How does an antibody grip a surface made of strands and loops, where charged and polar side chains sit among small hydrophobic patches? Burying a polar group means stripping away its water, so the binder needs to offer hydrogen bonds as well as a matching shape. That is the problem posed by this site on UPF0319 protein AKJ31_11590, from Vibrio hepatarius.

The target sequence: MNMKISSLALATLCLSGNALAQVTVAVPDTIEVLVANGETPKLEGSLFDAHKSLVLPDGENQILFRYKPYFSQGNDRIIVESQAVLAKFDASETKLEFQLPEYRNEKQARQKLDKEQWRLLDDKGATVKLKQDLLLKDGMQVGRNYKQEVLEYNRRGGVASVYEPTSQAMRNAAATQGDTTPEEMLHFWYEKADKATKERFKQFVLESK

The starting antibody Fv: VH: QVQLQESGPGLVAPSQSLSITCTVSGFSLTGFLVNWVRQPPGKGLEWLGMITYTGRKVYNSALKSRLSISKDNSKSQVFLKMNSLHTDDTARYYCARVTLPNRFYWGQGTTVTVSS VL: DIVLTQSPASLSASVGETVTITCRASGNVDDLLAWYQQKQGKSPQLLVYYASNLEDGVPSRFSGSGSGTQYSLKINSLQPDDFGSYYCQHSYVGYTFGGGTKLEIK

Modelled complex:
């Protein structure tokens, strides 16, 4: 059963009896969420809602998204897309919403979009502290595997990485039958370890049979 | 063009309620934050509160018990209500759209005088 | 709420002088602090954002500095057009203004 955890997770996402035991993010139509905590995001809401909701657990979260402001030009609608933005933040029992930069026209957006700041606001109107980075890829943009790119980003330890790449990898490992997850965990922790710990681990490996 | 126009009662008696309507054009209330700010004669700016594009309301805590902000997206209107008026509430009242990094697009403002 | 205390409340200076206005926050505002100028009968205009960045079109004789709870606006070589009122404002929670500083010609 290759989808046990995914199927169970969908079933268990139904209905907490507790108000705000989790984090929600209001997602406007100008934001495309690409990855949430290493998985395909599930947005709640109808097609006709002004915004949809992304449901996240309390604590540390990581999302990948694009900002896509649009502009009217005669009968046409012109969309300018940002690079994929990776953001890491902590939040608990709150509803978040974006505050996004605006642009007078398409030209201004093309010049400034990837350079300007944006914010998340909590239900008290306070700015959420976050780390962010751009997830860049040269060449063809169609067919990008954003989940894999985020996983590789986390292995590098970039500023917006989740230091437990295994939290996503552990969930995925329960769904997969390959050996790549244990090796990924070993590589990640070895690279994060200090010199003394690396030397002790090397001795462990050499003494293992 | 972005425009905001406040419409208020002008003169109000103490202990009564103030209602001001901000009518906006050139932008959609489903995409932007709108703030209320007042300035008493000869005094400084005082932020009253805001309504976000999702309808979340955040108030100056010193005034929160007397304030109510709401909007009607389809009419492009934002509303400010303040209860239990005192003469110290005499001020010019502004609505403003706010964009990053803190650019205020101010309405013309409307003067409210609280007096017997 | 995080309260902003500006000092001085008023200041007299001559053209060509350098002045500094301070703003103290009752809590850390994480450099989400702006400075505005308001001339008599006009709407406030943004001068500095995120503590130290000049808004486009603002003369370089204006500068902002500070971090955490303590911030300053410095105006070098005052010009006649610089007289008016100045406000700090944080956007960490809401959009709270300081009490203002009137800068008057001596």

Every structure and effect here rests on computer prediction, not measurement. Binder residues carry H: for the heavy chain or L: for the light, numbered sequentially along each, while target residues have no prefix. Each design makes one change to the reference, the best design so far, which begins as the starting Fv.

Problem: In what direction, if any, would L:G94L move binding?

Solution: Sharply downward, in the prediction. This CDR-L3 glycine only grazes G125, and with leucine the antibody has no reliably predicted placement. The loop may need glycine's small size or backbone freedom.

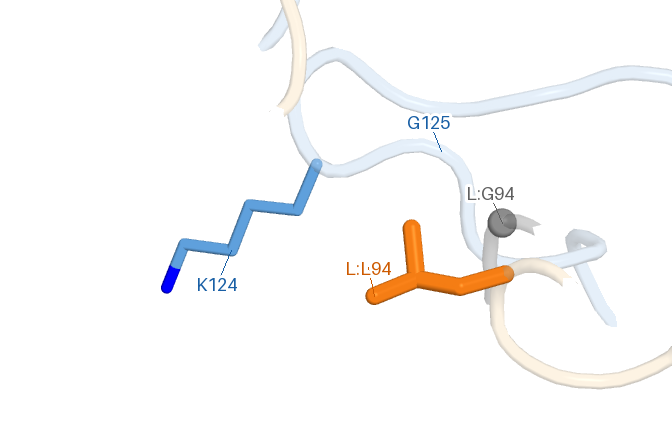
L:G94L beside K124 and G125, with the old side chain in gray, the new one in orange and target residues in blue. Here and below, any dashes link polar atoms that lie close in one sampled model; the discussion ignores those that don't recur across predictions.

Problem: Is the L:L32V design likely to gain or lose affinity?

Solution: It is predicted to lose a great deal. The CDR-L1 leucine rests against T127, whereas the shorter valine merely brushes R119. Elsewhere, H:Y53 loses its packing on F98. Leucine's reach seems to matter.

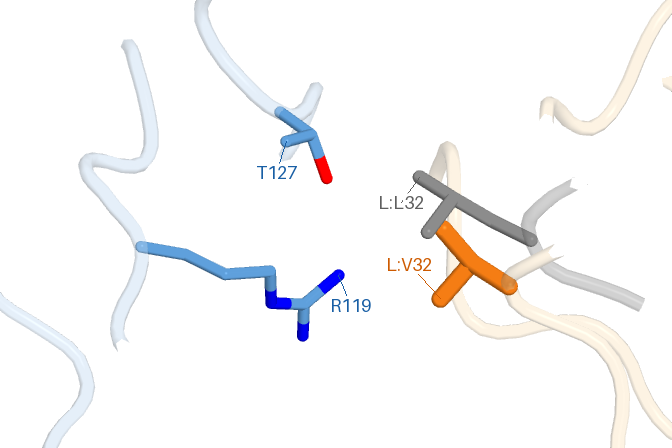
L:L32V with target residues R119 and T127.

Problem: Which way does binding move with L:Y50L?

Solution: Predicted binding goes down. Tyrosine and leucine both lie against Q117 from this CDR-L2 position, so the contacts do not explain the loss.

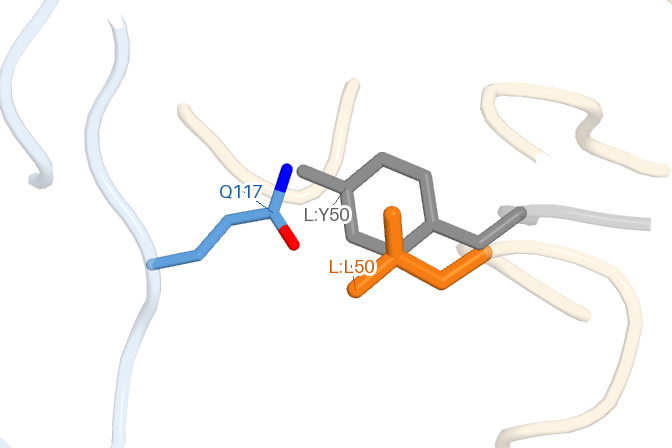
L:Y50L next to Q117.

Problem: Could L:Y50N strengthen the antibody's hold?

Solution: No, binding is expected to stay about level. Asparagine keeps only a glancing contact with Q117, while L:S91 gains a hydrogen bond to R119, which may offset the lost packing. The reference keeps its tyrosine.

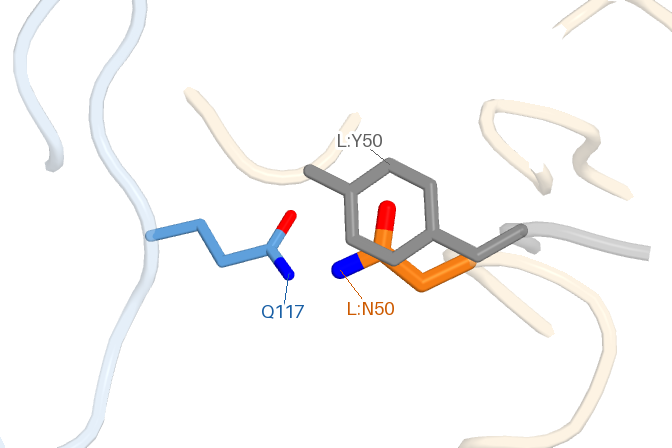
L:Y50N next to Q117.

Problem: Does L:Y95Q impair binding?

Solution: Yes, modelled binding is impaired. The CDR-L3 tyrosine hydrogen bonds to both Q99 and R119. Glutamine makes no lasting target contact, and H:Y53 stops packing against F98. Glutamine can form hydrogen bonds too, but probably lacks the reach and rigidity to place them here.

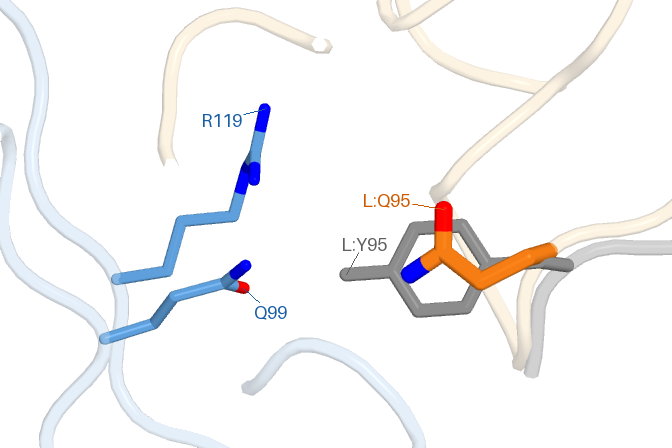
L:Y95Q with Q99 and R119.

Problem: Where, if anywhere, would L:Y92L take binding?

Solution: Downward, by prediction. Leucine preserves the backbone-to-backbone hydrogen bond between CDR-L3 and T127, but loses tyrosine's second bond to that residue. The design falls behind even though L:D30 gains a salt bridge with K129 and L:S91 gains hydrogen bonds to R119 and T127. The contacts alone leave this result unexplained.

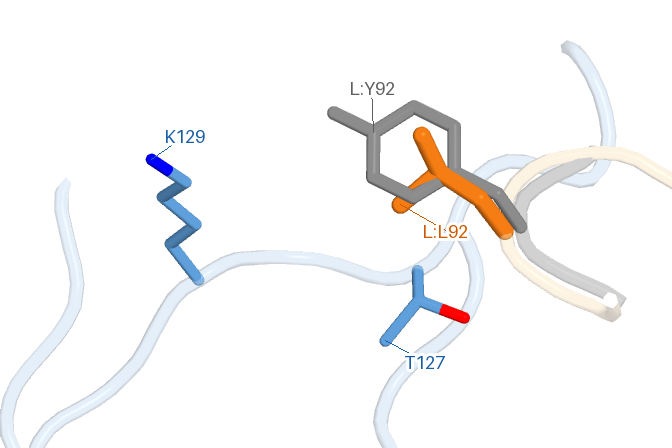
L:Y92L with T127 and K129.

Problem: Should we expect L:L32G to gain or lose affinity?

Solution: Expect a large loss. Glycine removes the side chain that leans on T127, and no dependable bound arrangement emerges. Together with valine's result, this suggests the position needs enough bulk to span the gap.

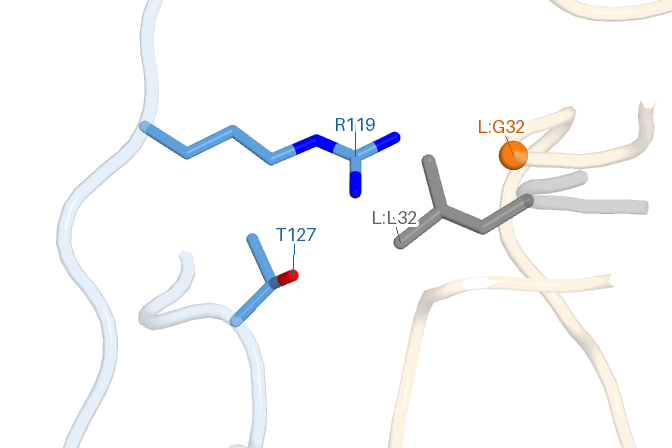
L:L32G with R119 and T127.

Problem: Which direction does binding take with L:Y50D?

Solution: Neither; the prediction stays roughly flat. Aspartate only skims Q117 and R119. H:Y53 picks up packing with H51 and L:S91 a hydrogen bond to R119, while the H:R97 salt bridge to E102 and the L:Y95 bond to R119 disappear. These shifts may cancel out, and the reference stands.

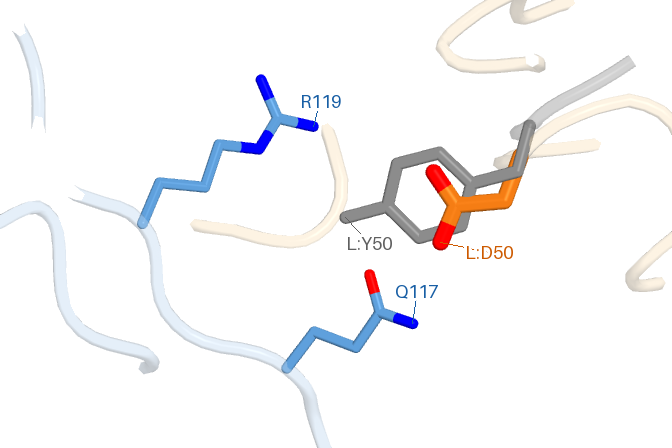
L:Y50D with Q117 and R119.

Problem: Could H:V58Y boost binding?

Solution: No, it greatly reduces predicted binding. The CDR-H2 valine sits at the fringe of K124 and G125, and with tyrosine the complex cannot be modelled with confidence. The ring may be too large for the space beside this target loop.

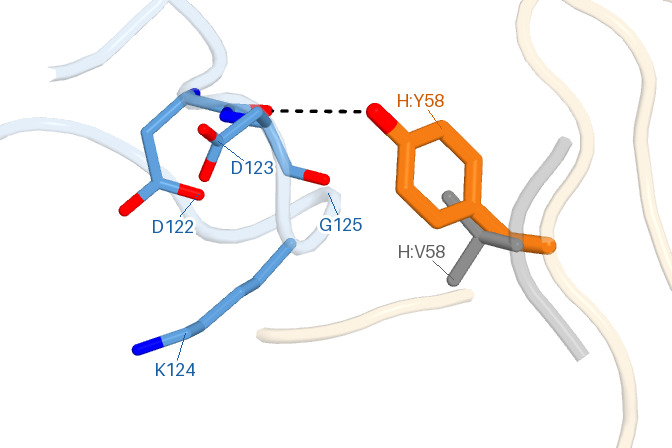
H:V58Y alongside D122, D123, K124 and G125.

Problem: Does L:Y95K weaken the interaction?

Solution: Yes, computed binding suffers badly. Lysine replaces the tyrosine that links Q99 and R119, leaving no trustworthy picture of the complex. Like glutamine it lacks the rigid ring, and its positive charge may also be unwelcome near R119.

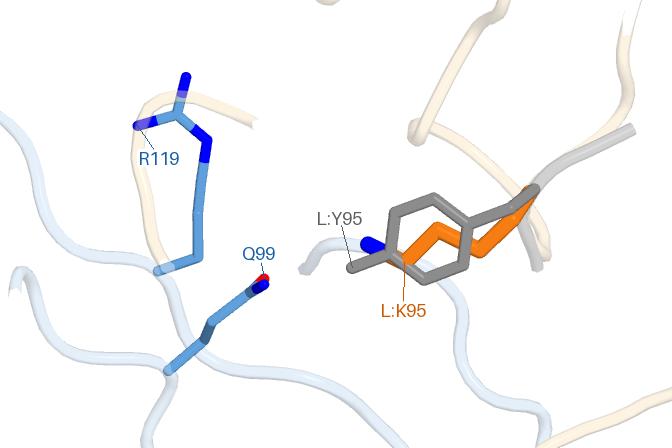
L:Y95K with Q99 and R119.

Problem: In what direction, if any, would H:Y53W shift binding?

Solution: Strongly upward, in the prediction. The CDR-H2 tyrosine lies against E97 and F98 and hydrogen bonds to the F98 backbone. Tryptophan keeps a bond to that backbone and the E97 contact, and trades the F98 packing for A26, P28 and H51. Its larger ring system appears to cover a partly hydrophobic patch while still supplying a hydrogen bond donor. This design becomes the reference, carrying H:W53 forward.

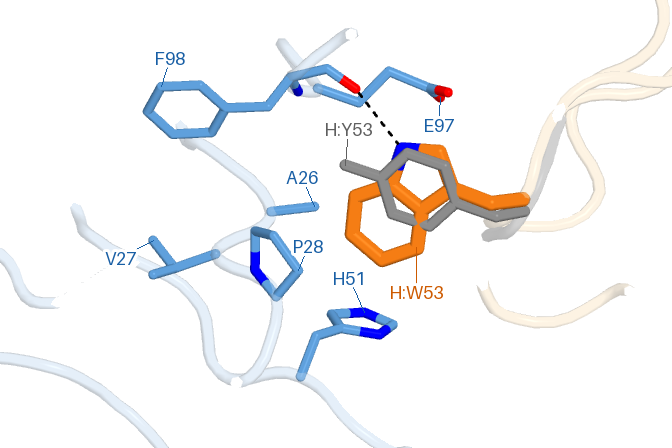
H:Y53W among A26, V27, P28, H51, E97 and F98.

Problem: Is H:T52R likely to gain or lose affinity?

Solution: A loss is predicted. The CDR-H2 threonine touches E97 and hydrogen bonds to it. Arginine forms a salt bridge with E97 and bonds to the backbones of D122 and D123. However, nearby H:R56 loses its bonds to the K95 and D122 backbones and its packing against D123. The two arginines may be competing for the same acidic patch.

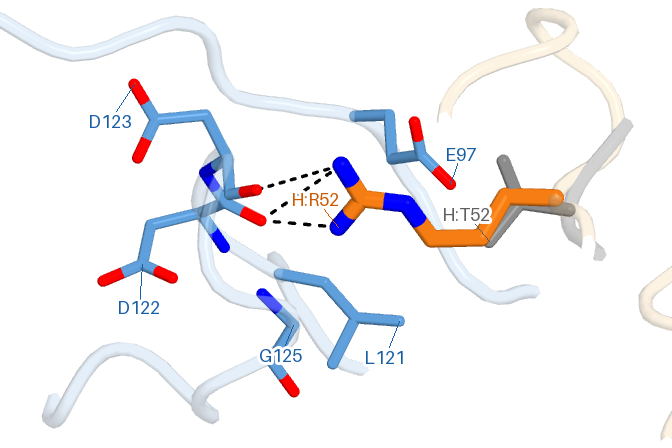
H:T52R with E97, L121, D122, D123 and G125.

Problem: Which way does binding go with L:V93H?

Solution: Nowhere much; modelled binding holds about steady. The CDR-L3 valine sits against A126. Histidine keeps that contact, adds G125 and hydrogen bonds to the K124 backbone. The cost of taking a polar ring out of water may absorb these gains, and the change is not kept.

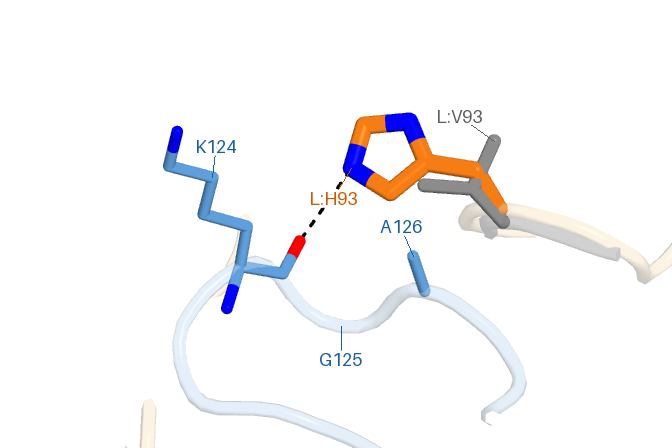
L:V93H beside K124, G125 and A126.

Problem: Could L:G94Q tighten binding?

Solution: No, it is expected to weaken binding severely. Glycine grazes G125, and glutamine manages only faint contact with K124 and G125. Its neighbours suffer: L:Y92 loses packing and a backbone hydrogen bond with T127, and L:V93 comes off A126. As with leucine, adding a side chain here probably disturbs the fit of CDR-L3.

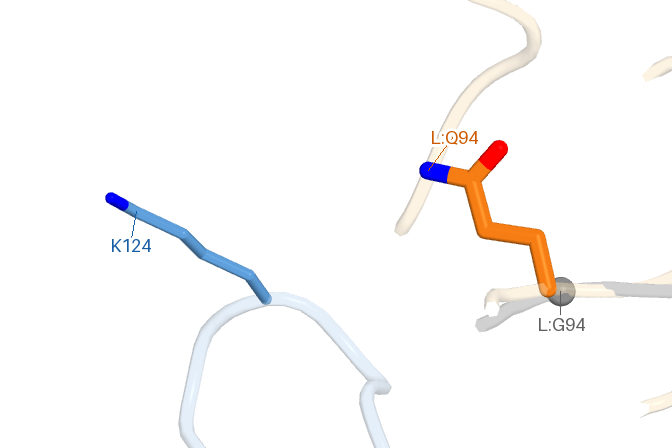
L:G94Q near K124.

Problem: Does H:R56N impair binding?

Solution: No, it improves predicted binding. The CDR-H2 arginine forms a salt bridge with E97, bonds to the K95 and D122 backbones, and lies along K95, E97 and D123. Asparagine simply nestles against D123 and bonds to its backbone, while H:W53 gains a hydrogen bond to E97. Removing arginine may free E97 for the tryptophan, and a shorter side chain may cost less to hold still. This design becomes the reference.

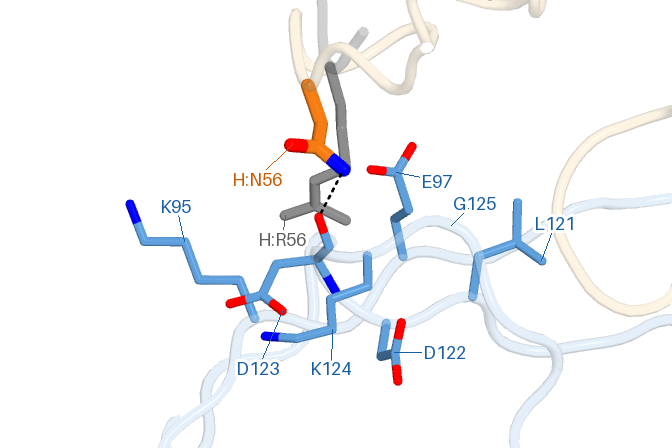
H:R56N with K95, E97 and the stretch from L121 to G125.

The best design overall combines H:Y53W and H:R56N. Its interface is confidently modelled, and it is predicted to bind far better than the starting Fv.

Its sequence: VH: QVQLQESGPGLVAPSQSLSITCTVSGFSLTGFLVNWVRQPPGKGLEWLGMITWTGNKVYNSALKSRLSISKDNSKSQVFLKMNSLHTDDTARYYCARVTLPNRFYWGQGTTVTVSS VL: DIVLTQSPASLSASVGETVTITCRASGNVDDLLAWYQQKQGKSPQLLVYYASNLEDGVPSRFSGSGSGTQYSLKINSLQPDDFGSYYCQHSYVGYTFGGGTKLEIK

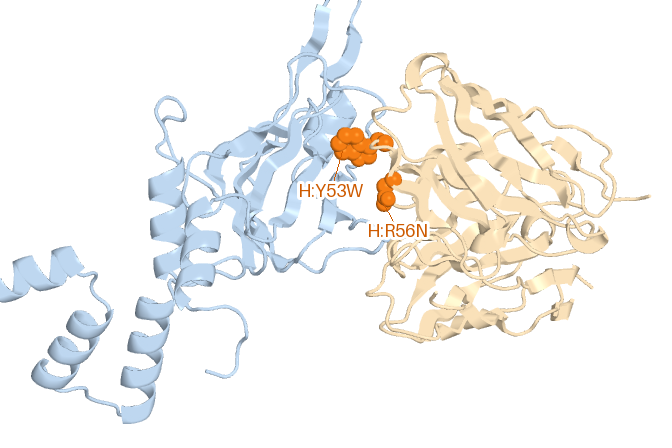
The whole final complex, with the target in pale blue, the binder in pale orange and the side chains changed from the start as orange spheres.

So what does this target want? In CDR-H2, the predictions favor a broad aromatic donor, H:W53, that covers A26, P28 and H51 while bonding to the F98 backbone. Around it they favor compact polar residues, with H:T52 serving E97 and H:N56 serving D123. Arginine does worse at both positions despite its salt bridge. H:T54 on E97 and H:L100 against Q99, L100, P101 and W118 also carry the interface, though neither is varied here.

On the light chain, the predictions favor keeping leucine's reach at L:L32, tyrosine at L:Y92 beside T127, and the tyrosine at L:Y95 that links Q99 and R119. There is some latitude at L:V93, which accepts histidine, and at L:Y50, which accepts asparagine or aspartate but fares worse with leucine. Above all, they argue against shrinking L:L32, putting lysine in place of L:Y95, or adding bulk at L:G94 or H:V58, where the antibody meets the target loop around K124 and G125.